The binder covers a patch of a viral Holliday junction resolvase where two loops meet the edge of a C-terminal strand, a surface that mixes aromatic rings and prolines with charged side chains. The binder is a nanobody of 116 residues, numbered sequentially rather than by an antibody scheme. The structures and binding effects described here are a model's plausible estimates, and none has been measured.

Target sequence: MRYENNEDLKRELKAIKKFVGLFKGSYKKLGPNDIDFRIFDSNNKICAYAEVKGKSCLLKDSFPLYVAARKLVKLCDKRLNPIIMWACEDGIIYAKVPELVGEMRWGGRTEVRDEAVNDKELMVYFEDPKPFKYVKF

Starting nanobody, the first baseline: QVQLVESGGGLVRTGGSLRLSCAASGSTLKNGPMKWYRQAPGLQREWIATIWNGMPPLYASSVEGRFTGSRENEETVYLYLNNLEPEDTAVYYCEVTLARRRISYWGQGTQVTVSS

This is the structural model for those sequences.
């Protein structure tokens, strides 16, 4: 579990605000052990749940996308209409979780083939952009 | 093991149009993004477009509205250059980056020259 810093939270809020603005919806930030956000439609009805990841790059450099497998476990109930999104510097990329097909690999921030177990965790990588959409800020 | 070949460059007058193509061979990036860059004499290489499978292309502000990218298939993308200006004179390159190795592959480039 990692500390959220001010810059990460600001980017996440910018992302979710942009996302719900597309359909005049709203959101509620949930607790640290929950999915990040509950999403409400324009009639104030719950319509989705969203996990938001920061990605320190531009949209043009975003792929492959990736996320820790443990985060996807939080998003495995399709009745919640789960959304995953990455907040890049100039926009957001998002998808409906049930539409995703990814590849599991041990990985993370360090790319060392022989150090598979120390600081790494199981990650899911998405190289195919087909299930995704993006919106510029 | 990816080889990229650009083609379609040439000499054109201001206001003219060209179609560039980029063909990949060897190990193909079936669904990954292919990018277009250009480099004018004496300047740094500039990103101009990213061509996705399934999502709309991204463009640099300097070419948005004038250039249009498309993907024909898993190995070939096009870049349509419209309303060309002398400032568009450059060698145009396509590029892919393999995620596993974080290795970028580049083509040899195709020259576009826009005359007044």
């Amino acid at each position: 579990m990692r500390y959220e810093n001010n810059e990460d939270l600001k980017r996440e809020l910018k992302a979710i605000k942009k996302f719900v603005g597309l359909f005049k919806g709203s959101y509620k930030k949930l607790g640290p052990n929950d999915i990040d956000f509950r999403i409400f439609d324009s009639n104030n009805k719950i319509c989705a749940y969203a996990e938001v990841k920061g990605k320190s790059c531009l949209l043009k450099d975003s792929f492959p996308l990736y996320v820790a497998a443990r985060k996807l476990v939080k998003l495995c109930d399709k009745r919640l209409n789960p959304i995953i999104m990455w907040a890049c510097e100039d926009g957001i990329i998002y998808a409906k979780v049930p539409e995703l097909v990814g590849e599991m690999r041990w990985g993370g921030r360090t790319e060392v083939r022989d150090e598979a177990v120390n600081d790494k965790e199981l990650m899911v990588y998405f190289e195919d952009p087909k299930p995704f959409k993006y919106v510029k800020f | 093991q990816v080889q990229l070949v650009e083609s379609g460059g040439g000499l054109v007058r201001t206001g003219g149009s060209l179609r560039l193509s980029c063909a990949a061979s060897g190990s193909t990036l079936k669904n990954g993004p292919m990018k277009w860059y250009r480099q004018a004499p004496g300047l740094q290489r500039e990103w101009i477009a990213t061509i996705w499978n399934g999502m709309p292309p991204l463009y640099a502000s300097s070419v948005e509205g004038r250039f249009t990218g498309s993907r024909e298939n898993e190995e070939t993308v096009y870049l349509y250059l419209n309303n060309l200006e002398p400032e568009d004179t450059a060698v145009y390159y396509c590029e892919v980056t393999l995620a596993r190795r974080r290795i970028s592959y580049w083509g040899q480039g195709t020259q576009v020259t826009v005359s007044s």

The first design combines A99S and R100E in CDR3. A99 rests on the target's P64 and E127, while R100 forms a salt bridge with its E103, close to the like-charged R105. Predicted binding is essentially unchanged. S99 keeps P64 and hydrogen-bonds to E127, but E100 faces the negative E103. The effects may cancel, or both may be small.

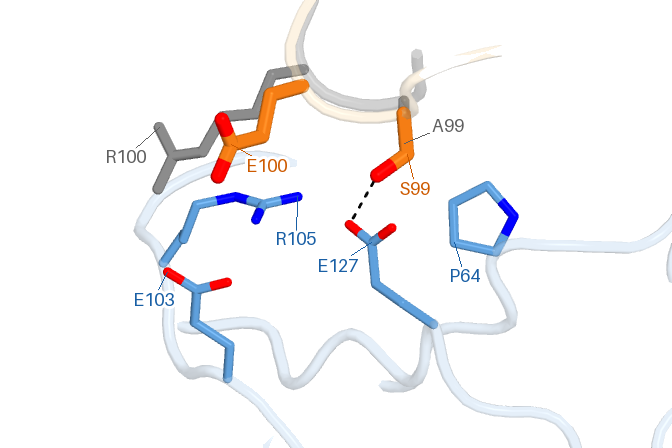
A99S and R100E beside target P64, E103, R105 and E127, with old side chains gray, new ones orange and target residues blue. The close-ups each come from a single predicted structure, whose polar contacts are dashed; the text goes by what most predictions agree on, which may be fewer bonds.

R100Y alone replaces the same salt-bridging arginine, and predicted binding holds level. The tyrosine only grazes the target's E127, suggesting that the bridge to E103 is worth little, perhaps because R105 repels the arginine.

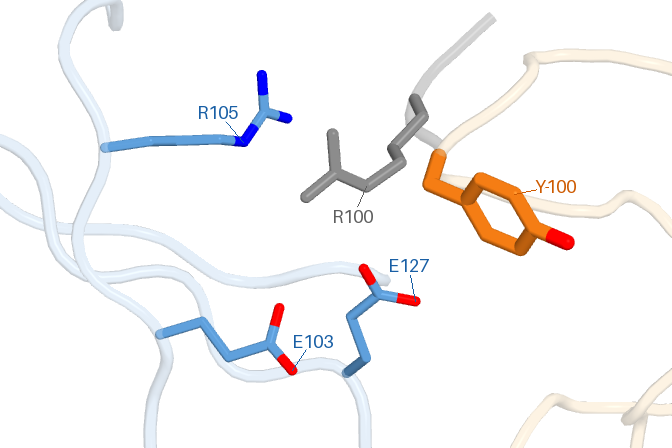
R100Y with target E103, R105 and E127.

N31R in CDR1 is next paired with P57Y in CDR2. N31 hydrogen-bonds to the target's D128, and the backbone of P57 to its Y134. Predicted binding is much weaker, with no reliable placement of the nanobody. Arginine may fit poorly, or losing proline may loosen the backbone, but the two cannot be separated.

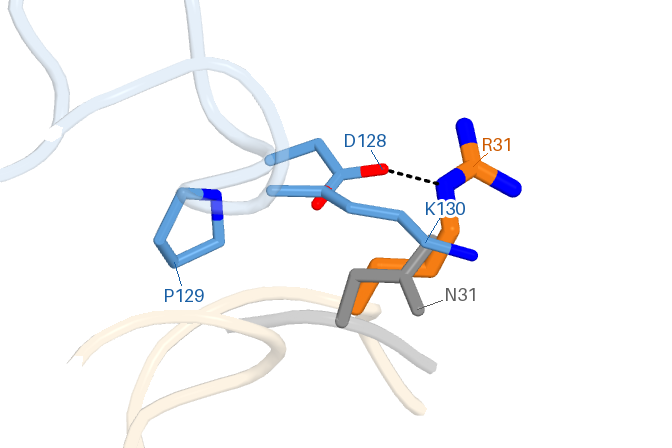
N31R with target D128, P129 and K130.

G32E and G54K replace glycines in CDR1 and CDR2 that brush the target's E127 and K130, respectively. This design has weaker predicted binding and an uncertain pose. Each new side chain could meet a like charge, and either loop may need glycine's conformational freedom.

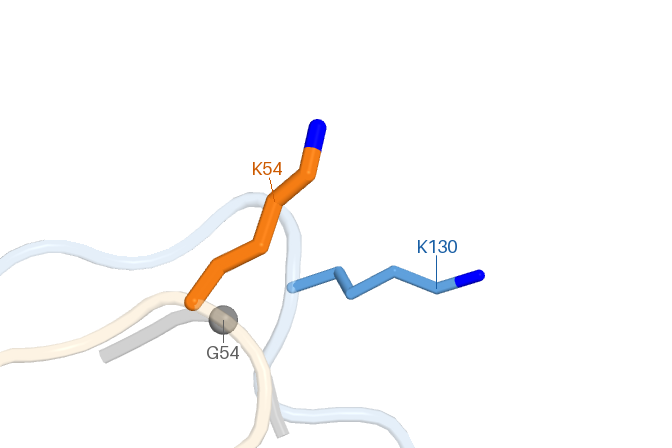
G54K with target K130.

L58G removes a CDR2 side chain lying against the target's L59, K60 and Y134. Predicted binding weakens sharply, and no convincing complex emerges. The leucine probably supplies nonpolar packing between the target's loop and strand, which glycine cannot provide.

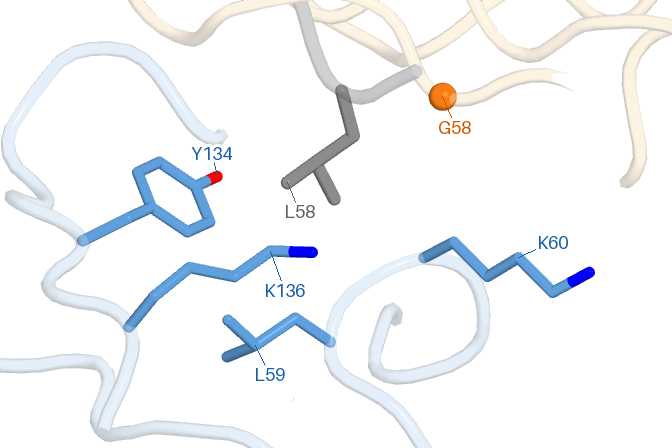
L58G with target L59, K60, Y134 and K136.

G54I puts a branched side chain on the glycine that skims the target's K130. Predicted binding is far weaker, without a dependable pose. Since isoleucine is uncharged, a likely explanation is that this CDR2 turn needs the small size or backbone angles of glycine.

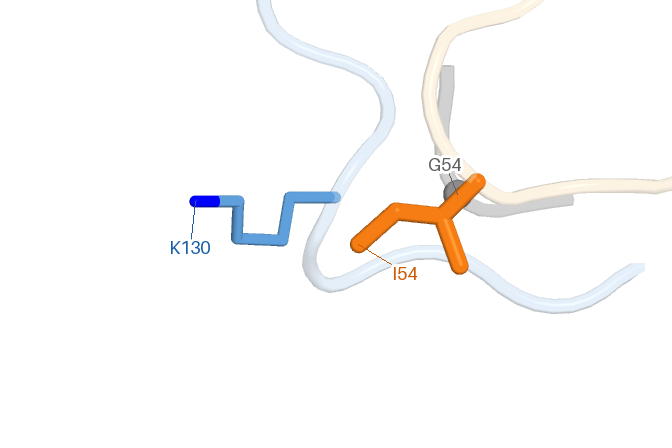
G54I with target K130.

N53T and R100K alter the CDR2 asparagine resting on the target's K130 and the arginine paired with its E103. Predicted binding stays about the same, leaving the starting sequence as the baseline. T53 preserves the K130 contact, while K100 only skirts R105 and E127, so the salt bridge again appears dispensable.

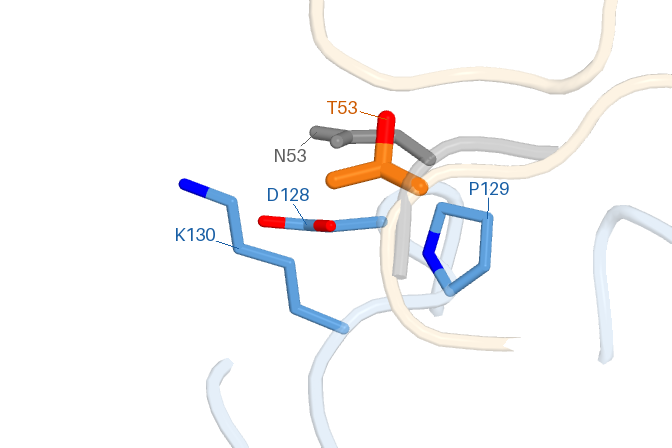
N53T with target D128, P129 and K130.

M55L and A99L introduce two leucines. In CDR2, M55 sits among the target's F63, F132, K133 and Y134, while A99 meets its P64 and E127. Predicted binding is stronger, and this design becomes the baseline. Both positions keep their partners, L55 adds P129, and L99 reaches F63. The binder's framework residue E64 also gains a salt bridge to the target's K136. Fuller nonpolar packing around F63 is a plausible cause, though neither leucine can be credited alone.

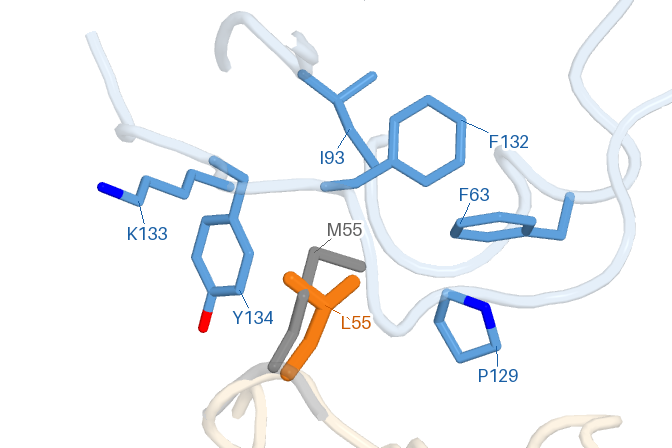
M55L with target F63, I93, P129, F132, K133 and Y134.

T50E changes a CDR2 threonine in faint contact with the target's K60. The result is much weaker predicted binding and no trustworthy pose. Although glutamate could pair with lysine, it may be too confined here or too close to the target's D61.

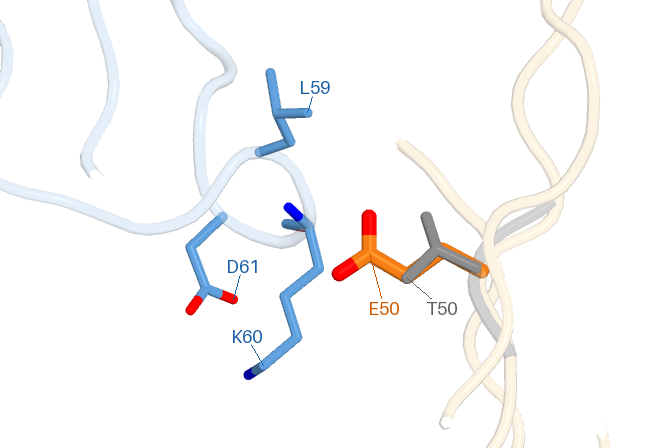
T50E overlaid on the baseline pose, with target L59, K60 and D61.

W52K replaces the CDR2 tryptophan that now presses against the target's F63, P129 and Y134. Predicted binding becomes far weaker, and the model cannot settle on a complex. A slender, charged lysine is presumably a poor substitute for a broad ring among these cyclic side chains.

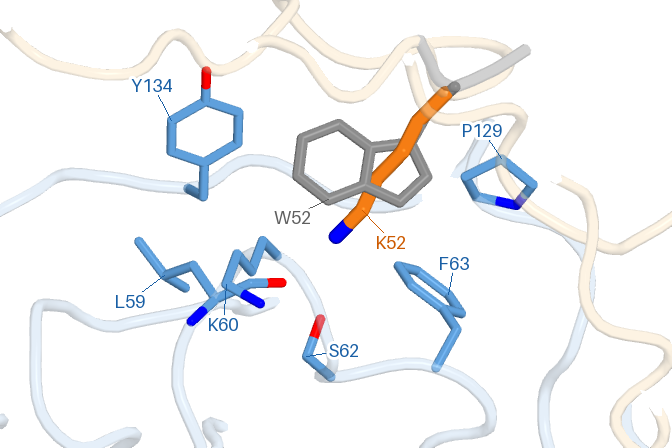
W52K overlaid on the baseline pose, with target L59, K60, S62, F63, P129 and Y134.

P56E concerns a CDR2 proline that lies on the target's Y134 and hydrogen-bonds to it through the backbone. Predicted binding strengthens, and the substitution joins the baseline. E56 keeps both interactions, and the only addition is a like-charge approach between the binder's K35 and the target's K60. These contacts do not explain the gain.

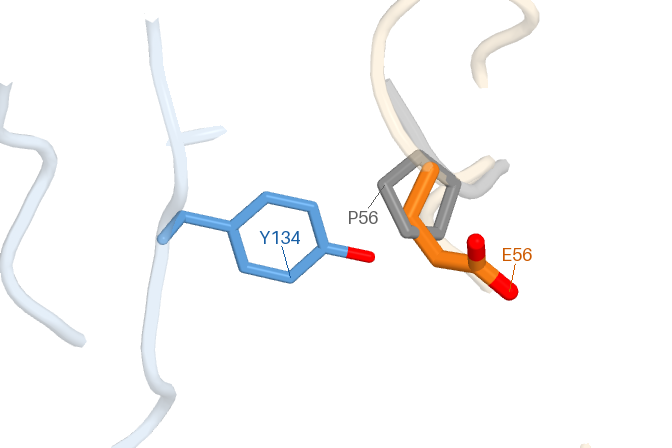
P56E with target Y134.

N53V and L55E come together in CDR2, where N53 now lightly touches the target's P129 and K130, and L55 nestles against its F63, P129, K133 and Y134. Predicted binding is much weaker, with the pose unresolved. Burying a carboxylate in this largely nonpolar site would be costly, although valine may also disturb the turn.

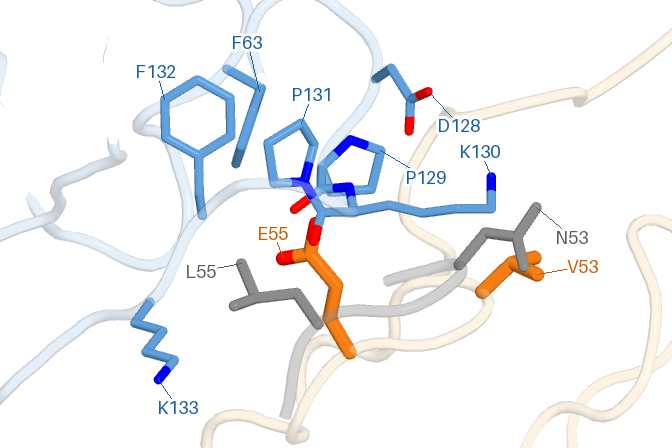
N53V and L55E overlaid on the baseline pose, with target F63 and D128 through K133.

L55M restores methionine at that site, while L99R replaces the leucine touching the target's F63, P64 and E127. Here predicted binding is far weaker. M55 keeps the leucine's partners and adds F132, but R99 retains only P64. The binder also loses the backbone hydrogen bond from E56 to Y134 and the packing of N31 on P129. Lost contacts at position 99 may unsettle the interface, though arginine is not tested alone.

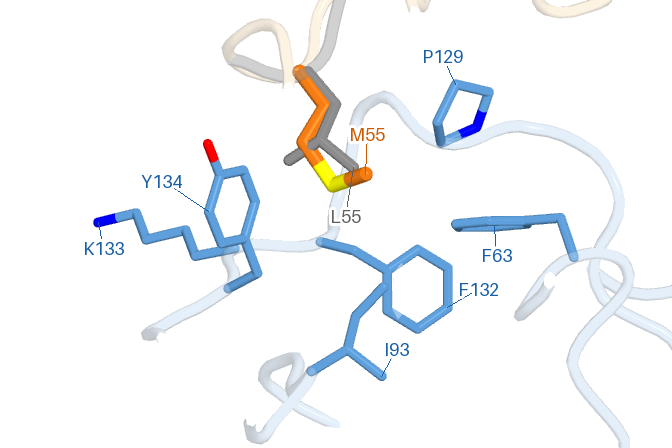
L55M with target F63, I93, P129, F132, K133 and Y134.

T28N and M34F change two CDR1 residues with no persistent target contact. Predicted binding is stronger, so both are carried forward. Neither new residue engages the target, but the binder's N31 gains packing on the target's E127. An indirect adjustment of CDR1 is possible, with each substitution's share unknown.

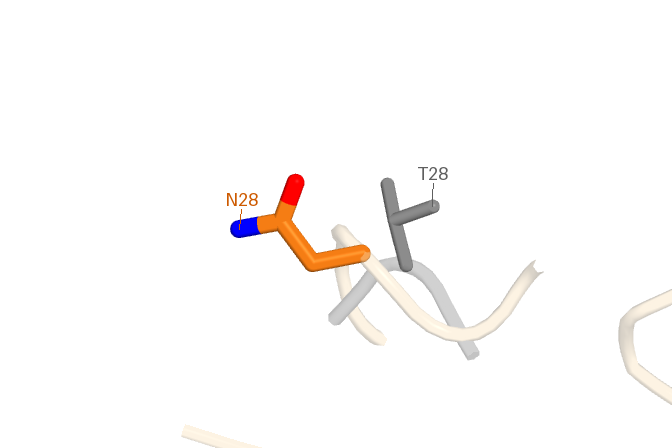
T28N, with no target residue near enough to draw.

L55D alone places a short acid where leucine meets the target's F63, P129, K133 and Y134. Predicted binding is greatly weakened, and no credible pose remains. Aspartate probably gives up packing and pays to shed its water, despite the nearby lysine.

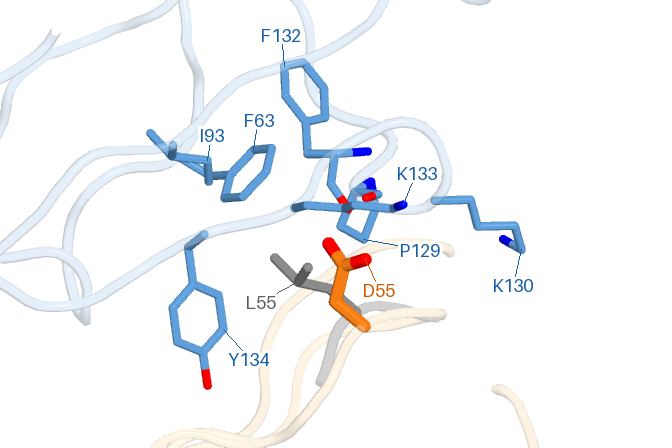
L55D overlaid on the baseline pose, with target F63, I93, P129, K130 and F132 through Y134.

Y59P replaces a CDR2 tyrosine that just reaches the target's K136. Predicted binding is comparable, and the baseline stands. Proline makes no lasting contact, while the binder's T50, W52 and R100 pick up the target's K60, L59 and E127, respectively. These gains may be minor or may offset the loss.

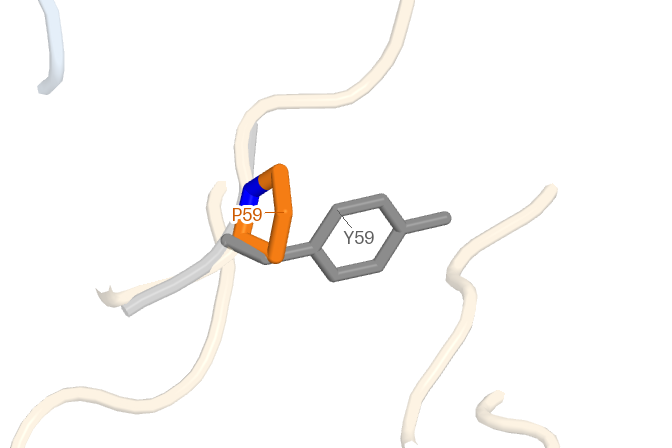
Y59P, with no target residue near enough to draw.

L55Y and E56Y change the leucine beside the target's F63 and P129 and the glutamate whose backbone bonds to its Y134. Predicted binding is far weaker, and the nanobody's position is uncertain. Tyrosine may overfill the leucine's site, or the adjacent rings may distort the loop.

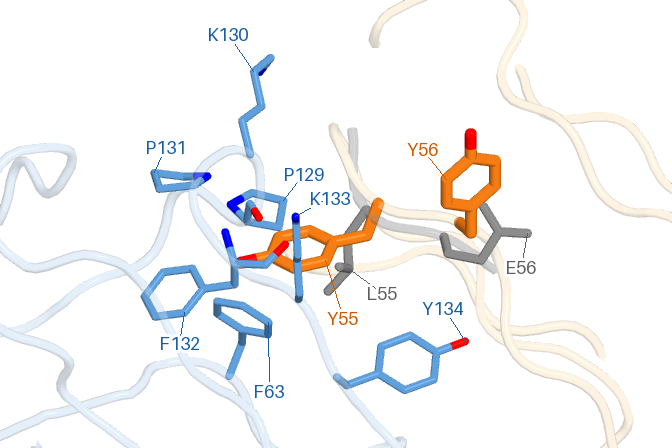
L55Y and E56Y overlaid on the baseline pose, with target F63 and P129 through Y134.

The best design carries T28N, M34F, M55L, P56E and A99L. Its interface is modelled with confidence, and its predicted binding is much stronger than at the start.

Final sequence: QVQLVESGGGLVRTGGSLRLSCAASGSNLKNGPFKWYRQAPGLQREWIATIWNGLEPLYASSVEGRFTGSRENEETVYLYLNNLEPEDTAVYYCEVTLLRRRISYWGQGTQVTVSS

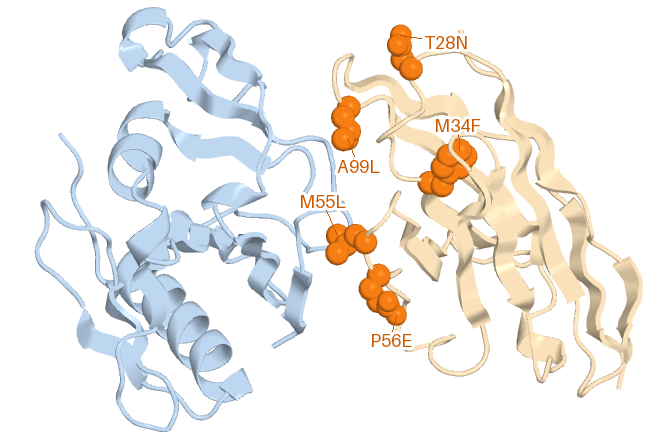
The final complex, with the target pale blue, the binder pale orange and side chains that differ from the start as orange spheres.

For this target, the predictions favor nonpolar packing around its F63, P129 and Y134, carried mainly by CDR2. The binder is best served by tryptophan at 52, leucine at 58, a medium-sized nonpolar residue at 55 and glycine at 54, with the backbone at 56 and 57 hydrogen-bonded to Y134. Leucine at 99, glutamate at 56 and the pair N28 and F34 belong to the favored combination. At the rim, the binder's K35 and E64 pair with the target's D61 and K136, though their worth is untested, while position 100 accepts varied side chains. The predictions argue against acids at 50 or 55, lysine at 52, bulk at 54 and removal of the side chain at 58, and, less certainly, against arginine at 99 or paired tyrosines at 55 and 56.